Interviewer: How does a nanobody grip a surface that mixes greasy side chains, positive charges and exposed loop backbone? That is the problem at this site on a bacterial PTS EIIA type-2 domain-containing protein.

The target: MSMDLAKLLGEKRIISEMRSSSNQEAIKELINHLCENNFLPLEKKSETIRDLIKREDKTTTGIGSGVAIPHVNSDAVDSTLMIFGRSLEGIDFESIDNNPVNFVVLFLIPKCNDNKHLQTLATIARFFTKGDIRERLLNATSNTDILKVIETHNN

The starting nanobody: EVQLQASGGGLVQAGGSLRLSCAASGSVLGIIQWAWYRQSPGKERELVAKSHFDKIYYADSVKGRFTISNDAAKNTVDLQMNSLKPEDTAVYYCNAYLFSDYGGYVDIENVWGQGTQVTVSS

This is the structural model for those sequences.
Amino acid sequence: MSMDLAKLLGEKRIISEMRSSSNQEAIKELINHLCENNFLPLEKKSETIRDLIKREDKTTTGIGSGVAIPHVNSDAVDSTLMIFGRSLEGIDFESIDNNPVNFVVLFLIPKCNDNKHLQTLATIARFFTKGDIRERLLNATSNTDILKVIETHNN
Amino acid sequence: EVQLQASGGGLVQAGGSLRLSCAASGSVLGIIQWAWYRQSPGKERELVAKSHFDKIYYADSVKGRFTISNDAAKNTVDLQMNSLKPEDTAVYYCNAYLFSDYGGYVDIENVWGQGTQVTVSS
């Protein structure tokens, strides 16, 4: 596997304890964080949130095993922008297994990258649904610890 | 776009067996969850069995009699139905949550197949 999740994520694109309790709140929380840390232009915030919520309403991205992967194609990014959020209490994403979501992995995918396959959502989602990965991520105490779990298993 | 095609239904006497099959066609990158549902006339569609990653669920009414299995290489799911009863008579539907790829657009789709009739005579 040549996917490198640690390079897609930095410490500033991790929320180790989200405040949200719903899918729409979680999307807003993650996008606000990207804007606050200058990863997404502020003038693109409202459109990006709207597009993510519209996509989420079509078919839940709560794929089960405590994972959700909200995503959209966006002209606000030149390369895939990823942010990870953890909620120990769990977030209601209307997941297909009716369980709360502990790991929200949000993607903004560039519209101009239609002739190349990014790391597929499937590969990334399967990584976060593994039982040992999930256990270690739930027990992590900092963004650095979260990155270490990802680095240790992403080789 | 992805389509599901179910087959294998028919008429069988009580105590008999049938094997349903469902195949996904189109640009499927992978399956998140397979499910079989059934609907009897005048009743709501009900979950019979599902396979989500490495977890399998059966409705209480079919436990021990039905077995769900899938073939990832062929993007197919089967439902082996043994010891059939008249109350198993229904239209059976396959359902999948899956990853699709249309021209570099990877997404998640919830797809339903056409129903296949299963009739169990006493």
């Amino acid at each position: 596997m040549s996917m490198d999740l640690a390079k897609l994520l930095g410490e500033k694109r991790i929320i180790s304890e989200m405040r949200s309790s719903s899918n729409q709140e979680a999307i807003k929380e993650l996008i606000n964080h990207l804007c606050e840390n200058n990863f997404l232009p502020l003038e693109k915030k409202s459109e990006t949130i709207r597009d993510l919520i519209k996509r989420e309403d079509k078919t839940t991205t709560g794929i089960g095993s405590g994972v959700a992967i909200p995503h959209v194609n966006s002209d606000a990014v030149d390369s895939t922008l990823m942010i990870f959020g953890r909620s120990l209490e769990g977030i209601d994403f209307e997941s297909i297994d009716n369980n709360p979501v502990n790991f929200v992995v949000l993607f903004l995918i560039p519209k101009c990258n239609d002739n190349k396959h990014l790391q597929t959502l499937a590969t990334i989602a399967r990584f976060f649904t593994k039982g040992d990965i999930r256990e270690r991520l739930l027990n992590a105490t900092s963004n650095t610890d979260i990155l270490k779990v990802i680095e240790t298993h992403n080789n | 776009e992805v389509q599901l095609q179910a087959s294998g239904g028919g008429l069988v006497q009580a105590g008999g067996s049938l094997r349903l099959s469902c195949a996904a066609s189109g640009s499927v990158l992978g399956i998140i969850q397979w499910a079989w549902y059934r609907q009897s006339p005048g009743k709501e569609r009900e979950l019979v069995a599902k396979s989500h990653f490495d977890k399998i669920y059966y409705a209480d009414s079919v436990k021990g009699r039905f077995t769900i299995s899938n073939d990832a290489a062929k993007n197919t799911v089967d439902l082996q139905m043994n010891s059939l009863k008249p109350e198993d008579t229904a239209v059976y539907y396959c359902n999948a949550y899956l990853f699709s790829d249309y021209g570099g657009y990877v997404d998640i789709e919830n797809v339903w197949g056409q129903g296949t009739q299963v009739t169990v005579s006493s």

Numbering runs sequentially along each chain, without an antibody scheme. Where do the two meet?

Designer: The binder's CDR3 lays F99 and I108 against target I69, while its D107 pairs with target R55 and K58. Binder I32 and H52 meet target I63, and binder F53 rests against target R126 and T129. All structures and binding effects here are computed estimates, untested by experiment.

Interviewer: True or false: relative to the start, G to T at position 103 is predicted to favor binding.

Designer: False; predicted binding is about the same. Neither residue keeps hold of the target from this CDR3 position, so the added hydroxyl and methyl apparently have no partner. The start remains the current lead.

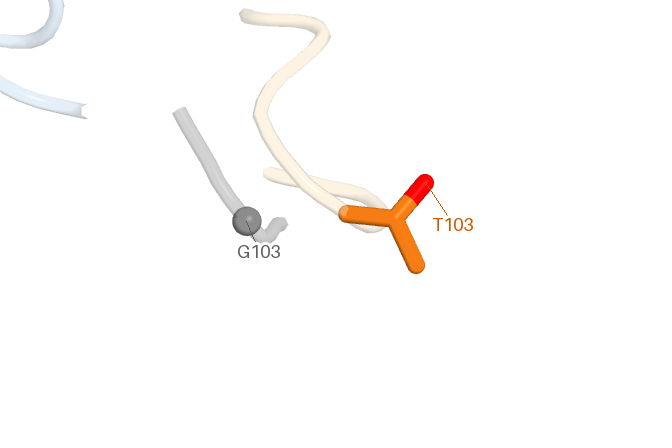
G to T at position 103, with no target residue near enough to draw; close-ups show old side chains in gray, new ones in orange and target residues in blue. Dashes in these pictures mark polar contacts in a single prediction; the discussion ignores those that don't recur across predictions.

Interviewer: If the binder carries G to R at position 30 and F to Y at position 53, does predicted binding get stronger?

Designer: Yes, it does. In CDR1, glycine makes no lasting contact, whereas arginine just reaches the target helix at A122 and T123. In CDR2, tyrosine keeps phenylalanine's contacts with target R126 and T129. Binder Y97 loses target T59. The longer reach may help, but the swaps share the credit, and both enter the current lead.

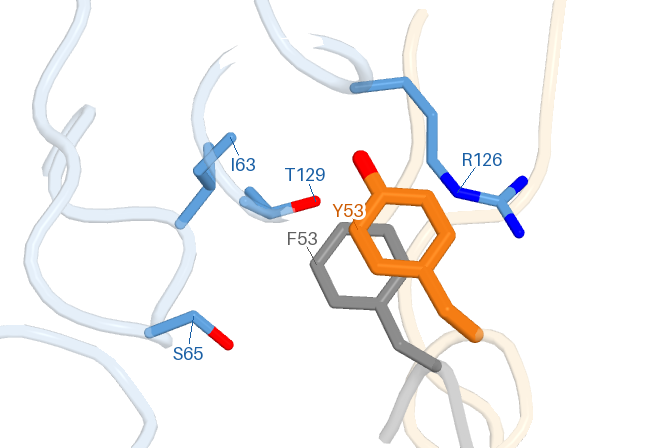
F to Y at position 53, with target I63, S65, R126 and T129.

Interviewer: Y to D at position 53: good idea or bad idea for binding?

Designer: Bad idea; predicted binding drops. Aspartate might seem a natural partner for target R126, but it leaves both R126 and T129 and only grazes target S65. Contacts elsewhere shift both ways. I infer that a broad ring suits this helix face better than a short acid. We keep tyrosine.

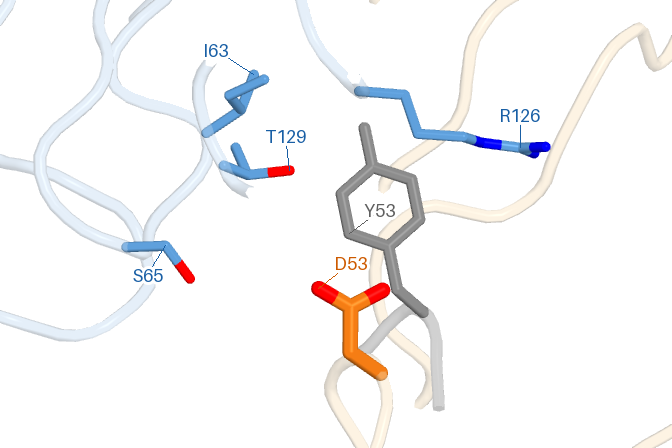
Y to D at position 53, with target S65, R126 and T129.

Interviewer: True or false: Y to E at position 105 should favor binding over the current lead.

Designer: False; binding is predicted to stay level. Tyrosine in this CDR3 position lies against target N73, while glutamate only brushes it and target L118. The ring seems to contribute little, and the acid finds no salt bridge. The current lead stands.

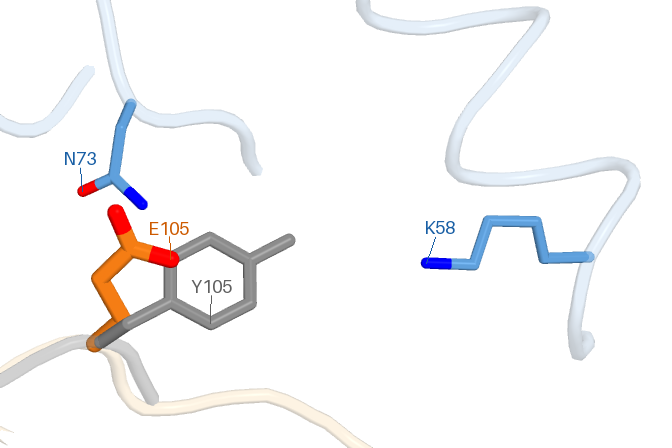
Y to E at position 105, with target K58 and N73.

Interviewer: With K to Q at position 55, would the binder be expected to hold more tightly?

Designer: No, about equally. This CDR2 residue stays clear of lasting target contact in either form, which probably explains why removing its charge matters so little. Lysine stays.

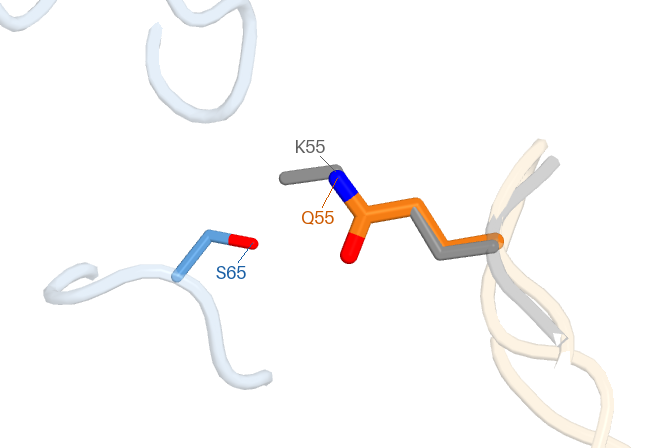
K to Q at position 55, with target S65.

Interviewer: Is V to Y at position 106 a good idea or a bad one?

Designer: Neither, really; predicted binding holds steady. Valine in CDR3 touches target L118, and the larger tyrosine reaches L121 too. Binder L29 and D101 also gain contact with L118, but binder D107 loses its hydrogen bond to target H71. Those changes may cancel, and valine stays.

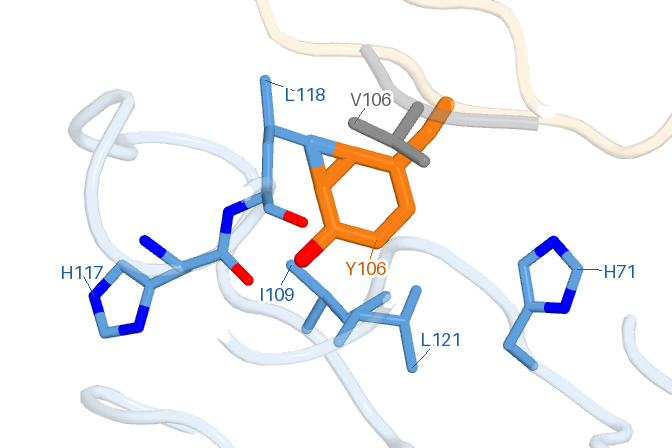
V to Y at position 106, with target H71, L118 and L121.

Interviewer: True or false: I to T at position 31 with D to T at position 101 improves predicted binding.

Designer: True. Position 31 in CDR1 has no lasting target contact before or after. In CDR3, aspartate only skims target L118, while threonine settles against it, and an uncharged side chain with a methyl is plausibly a better neighbor for leucine. Binder R30 also gains a hydrogen bond to target Q119. Neither swap is isolated, and both join the current lead.

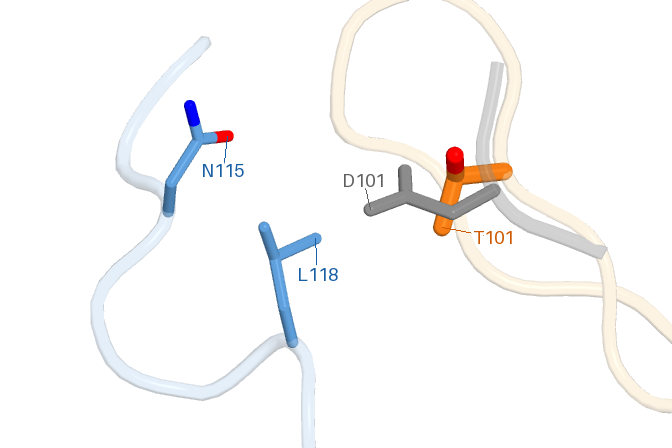
D to T at position 101, with target N115 and L118.

Interviewer: If the binder carries Y to R at position 53 and F to Y at position 99, does modeled binding strengthen?

Designer: No, it stays about the same, but the binder docks differently. Position 53 leaves target R126 and T129 for S21, E89 and a hydrogen bond to the G90 backbone. Position 99 leaves target I69, L121 and A122 for L88 and L138, hydrogen bonding to N102 and the L88 backbone. That doesn't show either swap is tolerated at the original site, and neither is kept.

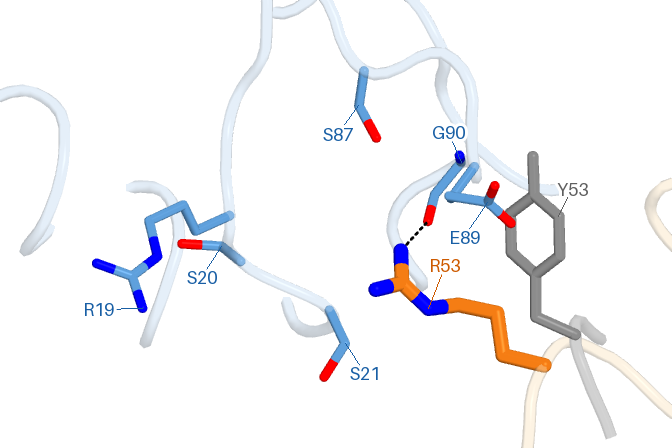
Y to R at position 53, with the old binder laid onto the new pose near target S21, E89 and G90.

Interviewer: F to M at position 99 with G to N at position 104: good or bad for binding?

Designer: Neither; predicted affinity hardly moves. Methionine keeps target I69 and A122 but gives up L121. Where glycine grazes target N113 and L118, asparagine hydrogen bonds to target N73 and the backbone of K111 and N113. Binder D54 gains a salt bridge to target R126, while binder I108 loses its backbone bond to target R55. The new polar contacts bring no net benefit, so the current lead stands.

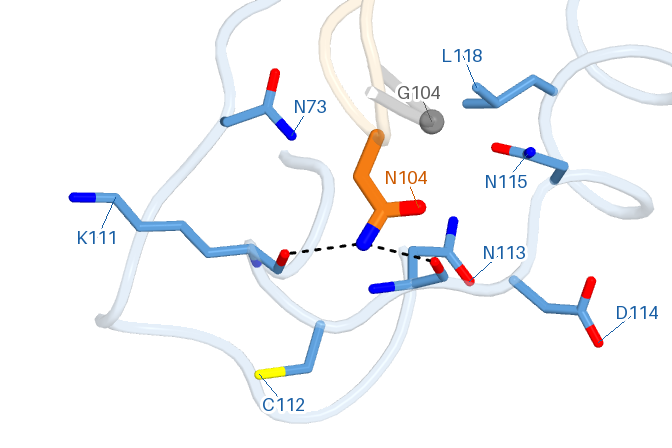
G to N at position 104, with target N73, K111 and N113.

Interviewer: True or false: Y to D at position 97 with F to Y at position 99 is expected to favor binding.

Designer: False; predicted binding is far worse. In the current lead, Y97 in CDR3 covers target I63 and I96 and hydrogen bonds to the T60 backbone, while F99 sits among nonpolar side chains. The variant has no reliable placement, so its contacts can't be read. Adding a charge and a hydroxyl at greasy patches may be costly, but I can't divide the blame. Both swaps are dropped.

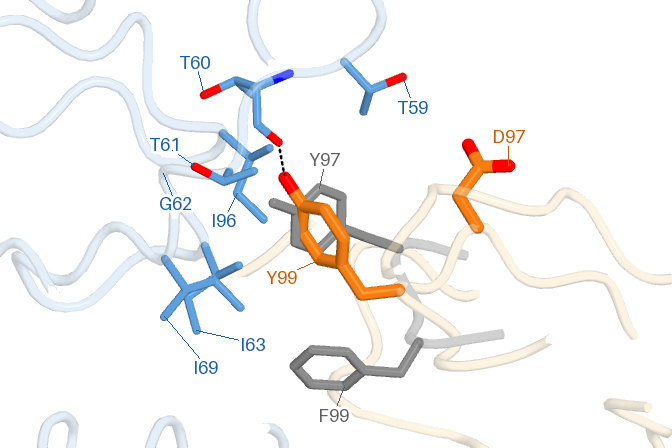
Y to D at position 97 and F to Y at position 99, with target T60, I63, I69 and I96.

Interviewer: Would I to T at position 32 and I to V at position 108 strengthen predicted binding?

Designer: No, it weakens instead. Threonine in CDR1 loses isoleucine's contact with target I63. Valine in CDR3 keeps target T61 and the backbone bond to R55, but no longer reaches I69 or H71. Binder H52 also trades its bond to the target I63 backbone for one to S65. Both swaps trim nonpolar bulk, a likely cause, and both isoleucines stay.

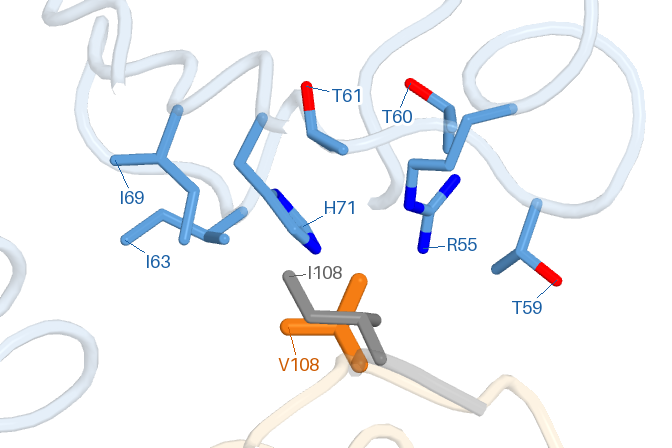
I to V at position 108, with target R55, T61, I69 and H71.

Interviewer: Good idea or bad: F to I at position 99 with I to D at position 108?

Designer: Bad idea; predicted binding falls sharply. Both original residues lean on target I69, and without them the model can't place the binder with any certainty. Isoleucine may lack the ring's reach, and aspartate would put a charge against a greasy surface, but either could be responsible. The current lead is unchanged.

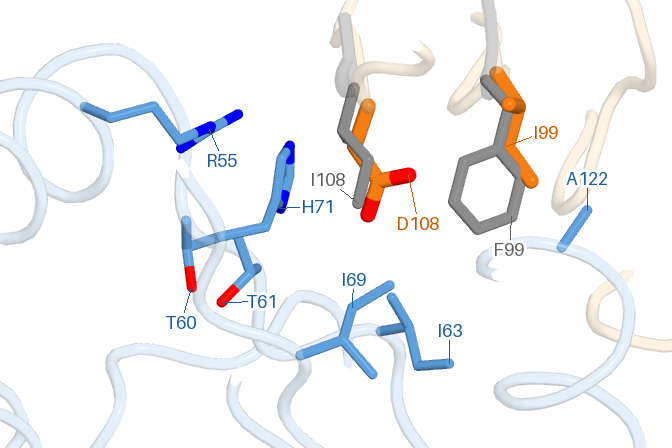
F to I at position 99 and I to D at position 108, laid onto the earlier pose near target T61, I69, H71 and A122.

Interviewer: True or false: Y to I at position 97 with E to I at position 109 should favor binding.

Designer: False; the prediction is weaker binding. Isoleucine at 97 keeps target I96 but loses I63 and the bond to the T60 backbone. At 109, glutamate's faint touch on target T59 disappears. Binder D107 also loses its salt bridge to target K58, though new hydrogen bonds appear elsewhere. Tyrosine's reach and hydroxyl may both matter, and neither swap is kept.

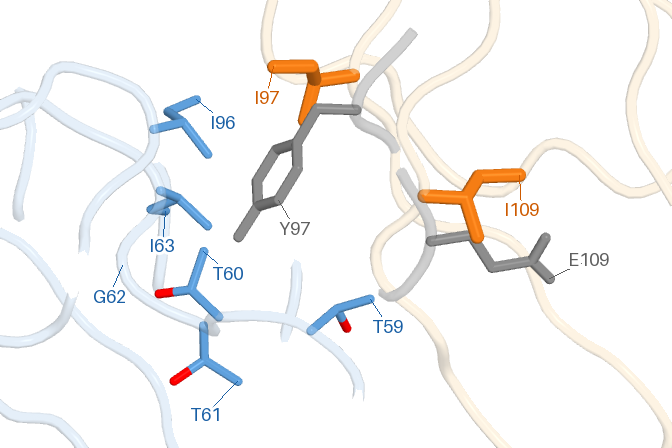
Y to I at position 97 and E to I at position 109, with target T59, T60, I63 and I96.

Interviewer: If the binder carries Y to N at position 105, does computed binding get stronger?

Designer: Yes, it gets stronger. Tyrosine simply rests against target N73 and K111. Asparagine stays against N73 and hydrogen bonds to it and to the target C112 backbone. Binder G104 gains a backbone bond with target N113, and binder L29 and R30 gain bonds to target Q119, although binder I108 loses its bond to target R55. A compact amide, able to donate and accept hydrogen bonds, seems to fit this polar edge. This becomes the current lead.

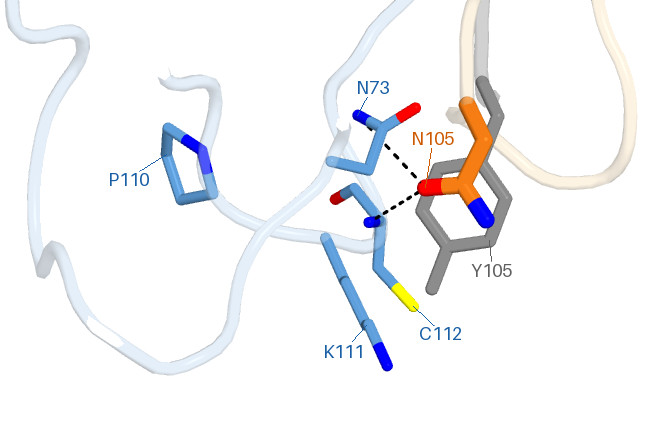
Y to N at position 105, with target N73, K111 and C112.

Interviewer: N to D at position 105 with E to D at position 109: good or bad?

Designer: Bad; predicted affinity drops. Position 109 grazes target T59 either way. Aspartate at 105 still touches target N73 but loses the hydrogen bonds to it and C112, and the newly gained bonds to target N113 and Q119 go too. Aspartate's side chain cannot donate as the amide does, a plausible cause, though the swaps aren't separated. Both are dropped.

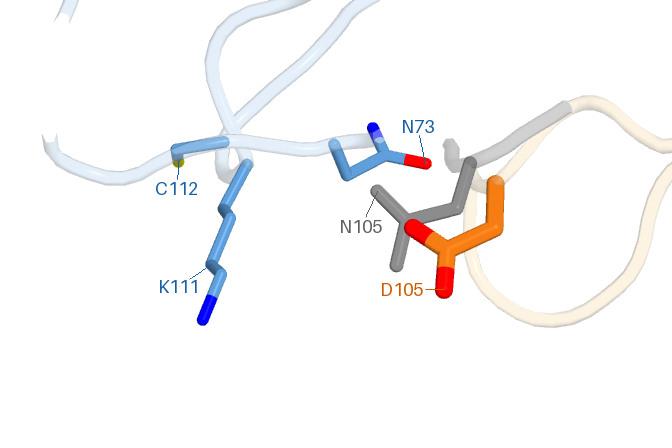
N to D at position 105, with target N73, K111 and C112.

Interviewer: True or false: D to N at position 54 with N to P at position 105 favors binding in the model.

Designer: False; predicted binding is much weaker. Position 54 in CDR2 loses its slight contact with target R126. Proline stays beside target N73 without asparagine's hydrogen bonds, and binder L29 and R30 lose bonds to target Q119. Proline's rigid ring may also distort the loop, though the lost charge at 54 could contribute. We keep neither.

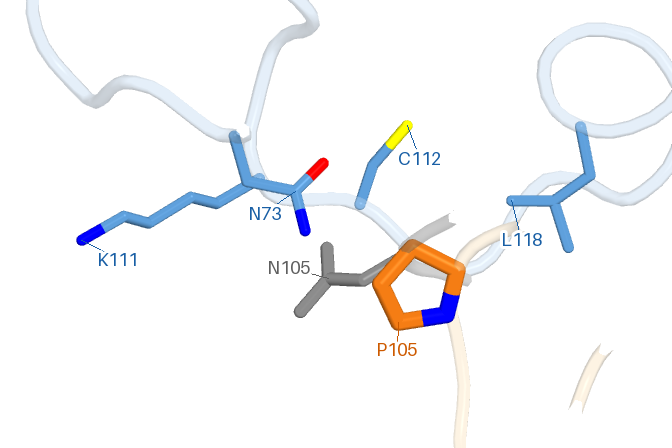
N to P at position 105, with target N73, C112 and L118.

Interviewer: With Q to I at position 33 and Y to L at position 53, is stronger binding expected?

Designer: No, much weaker. Position 33 in CDR1 touches target I96 either way. Leucine at 53 meets target T129 in place of tyrosine's partner, R126. Binder R30 loses its bonds to target Q119 and lies near R126, positive beside positive. Losing the ring may unsettle this side of the interface, but the swap at 33 could share the blame. Neither is kept.

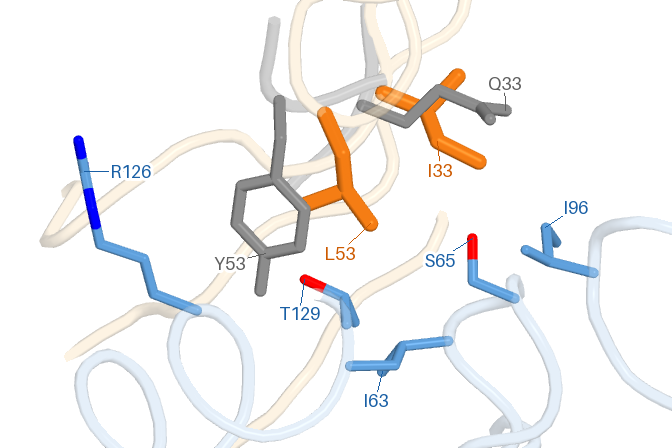
Q to I at position 33 and Y to L at position 53, with target I96, R126 and T129.

Interviewer: Which design comes out best overall?

Designer: The one with G to R at position 30, I to T at 31, F to Y at 53, D to T at 101 and Y to N at 105. Its predicted binding is far better than the start's, and its interface is modeled with confidence.

Its sequence: EVQLQASGGGLVQAGGSLRLSCAASGSVLRTIQWAWYRQSPGKERELVAKSHYDKIYYADSVKGRFTISNDAAKNTVDLQMNSLKPEDTAVYYCNAYLFSTYGGNVDIENVWGQGTQVTVSS

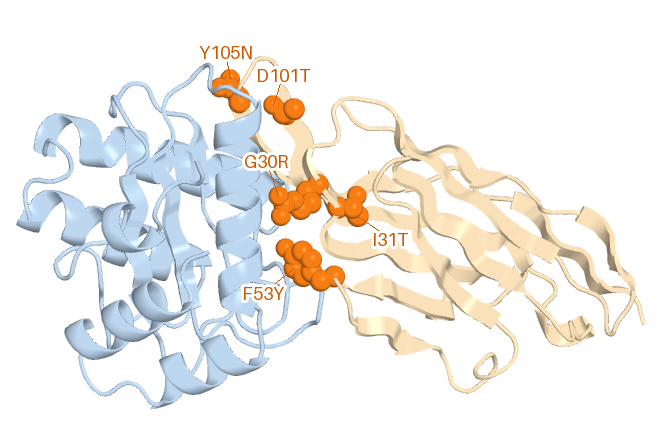
The whole final complex, with the target pale blue, the binder pale orange and side chains that differ from the start as orange spheres.

Interviewer: So what does this target want from a binder?

Designer: The predictions favor a nonpolar center with well-matched polar edges. Binder I32, Y97, F99 and I108 cover target I63, I96 and I69, with Y97 and binder H52 also hydrogen bonding to loop backbone. At the edges, they favor an aromatic ring at binder 53 against target R126, a small amide at 105 beside target N73 and C112, and keeping the acid at 107 for target R55 and K58. Binder R30 adds a long hydrogen-bond donor for target Q119 and T123.

They disfavor aspartate at 53, and designs that shrink or charge the center or replace the amide at 105 with aspartate or proline, though those lessons come from paired swaps. The swaps at binder 55 and 103, which lack target partners, make little predicted difference, and extra contacts alone are no promise of a gain.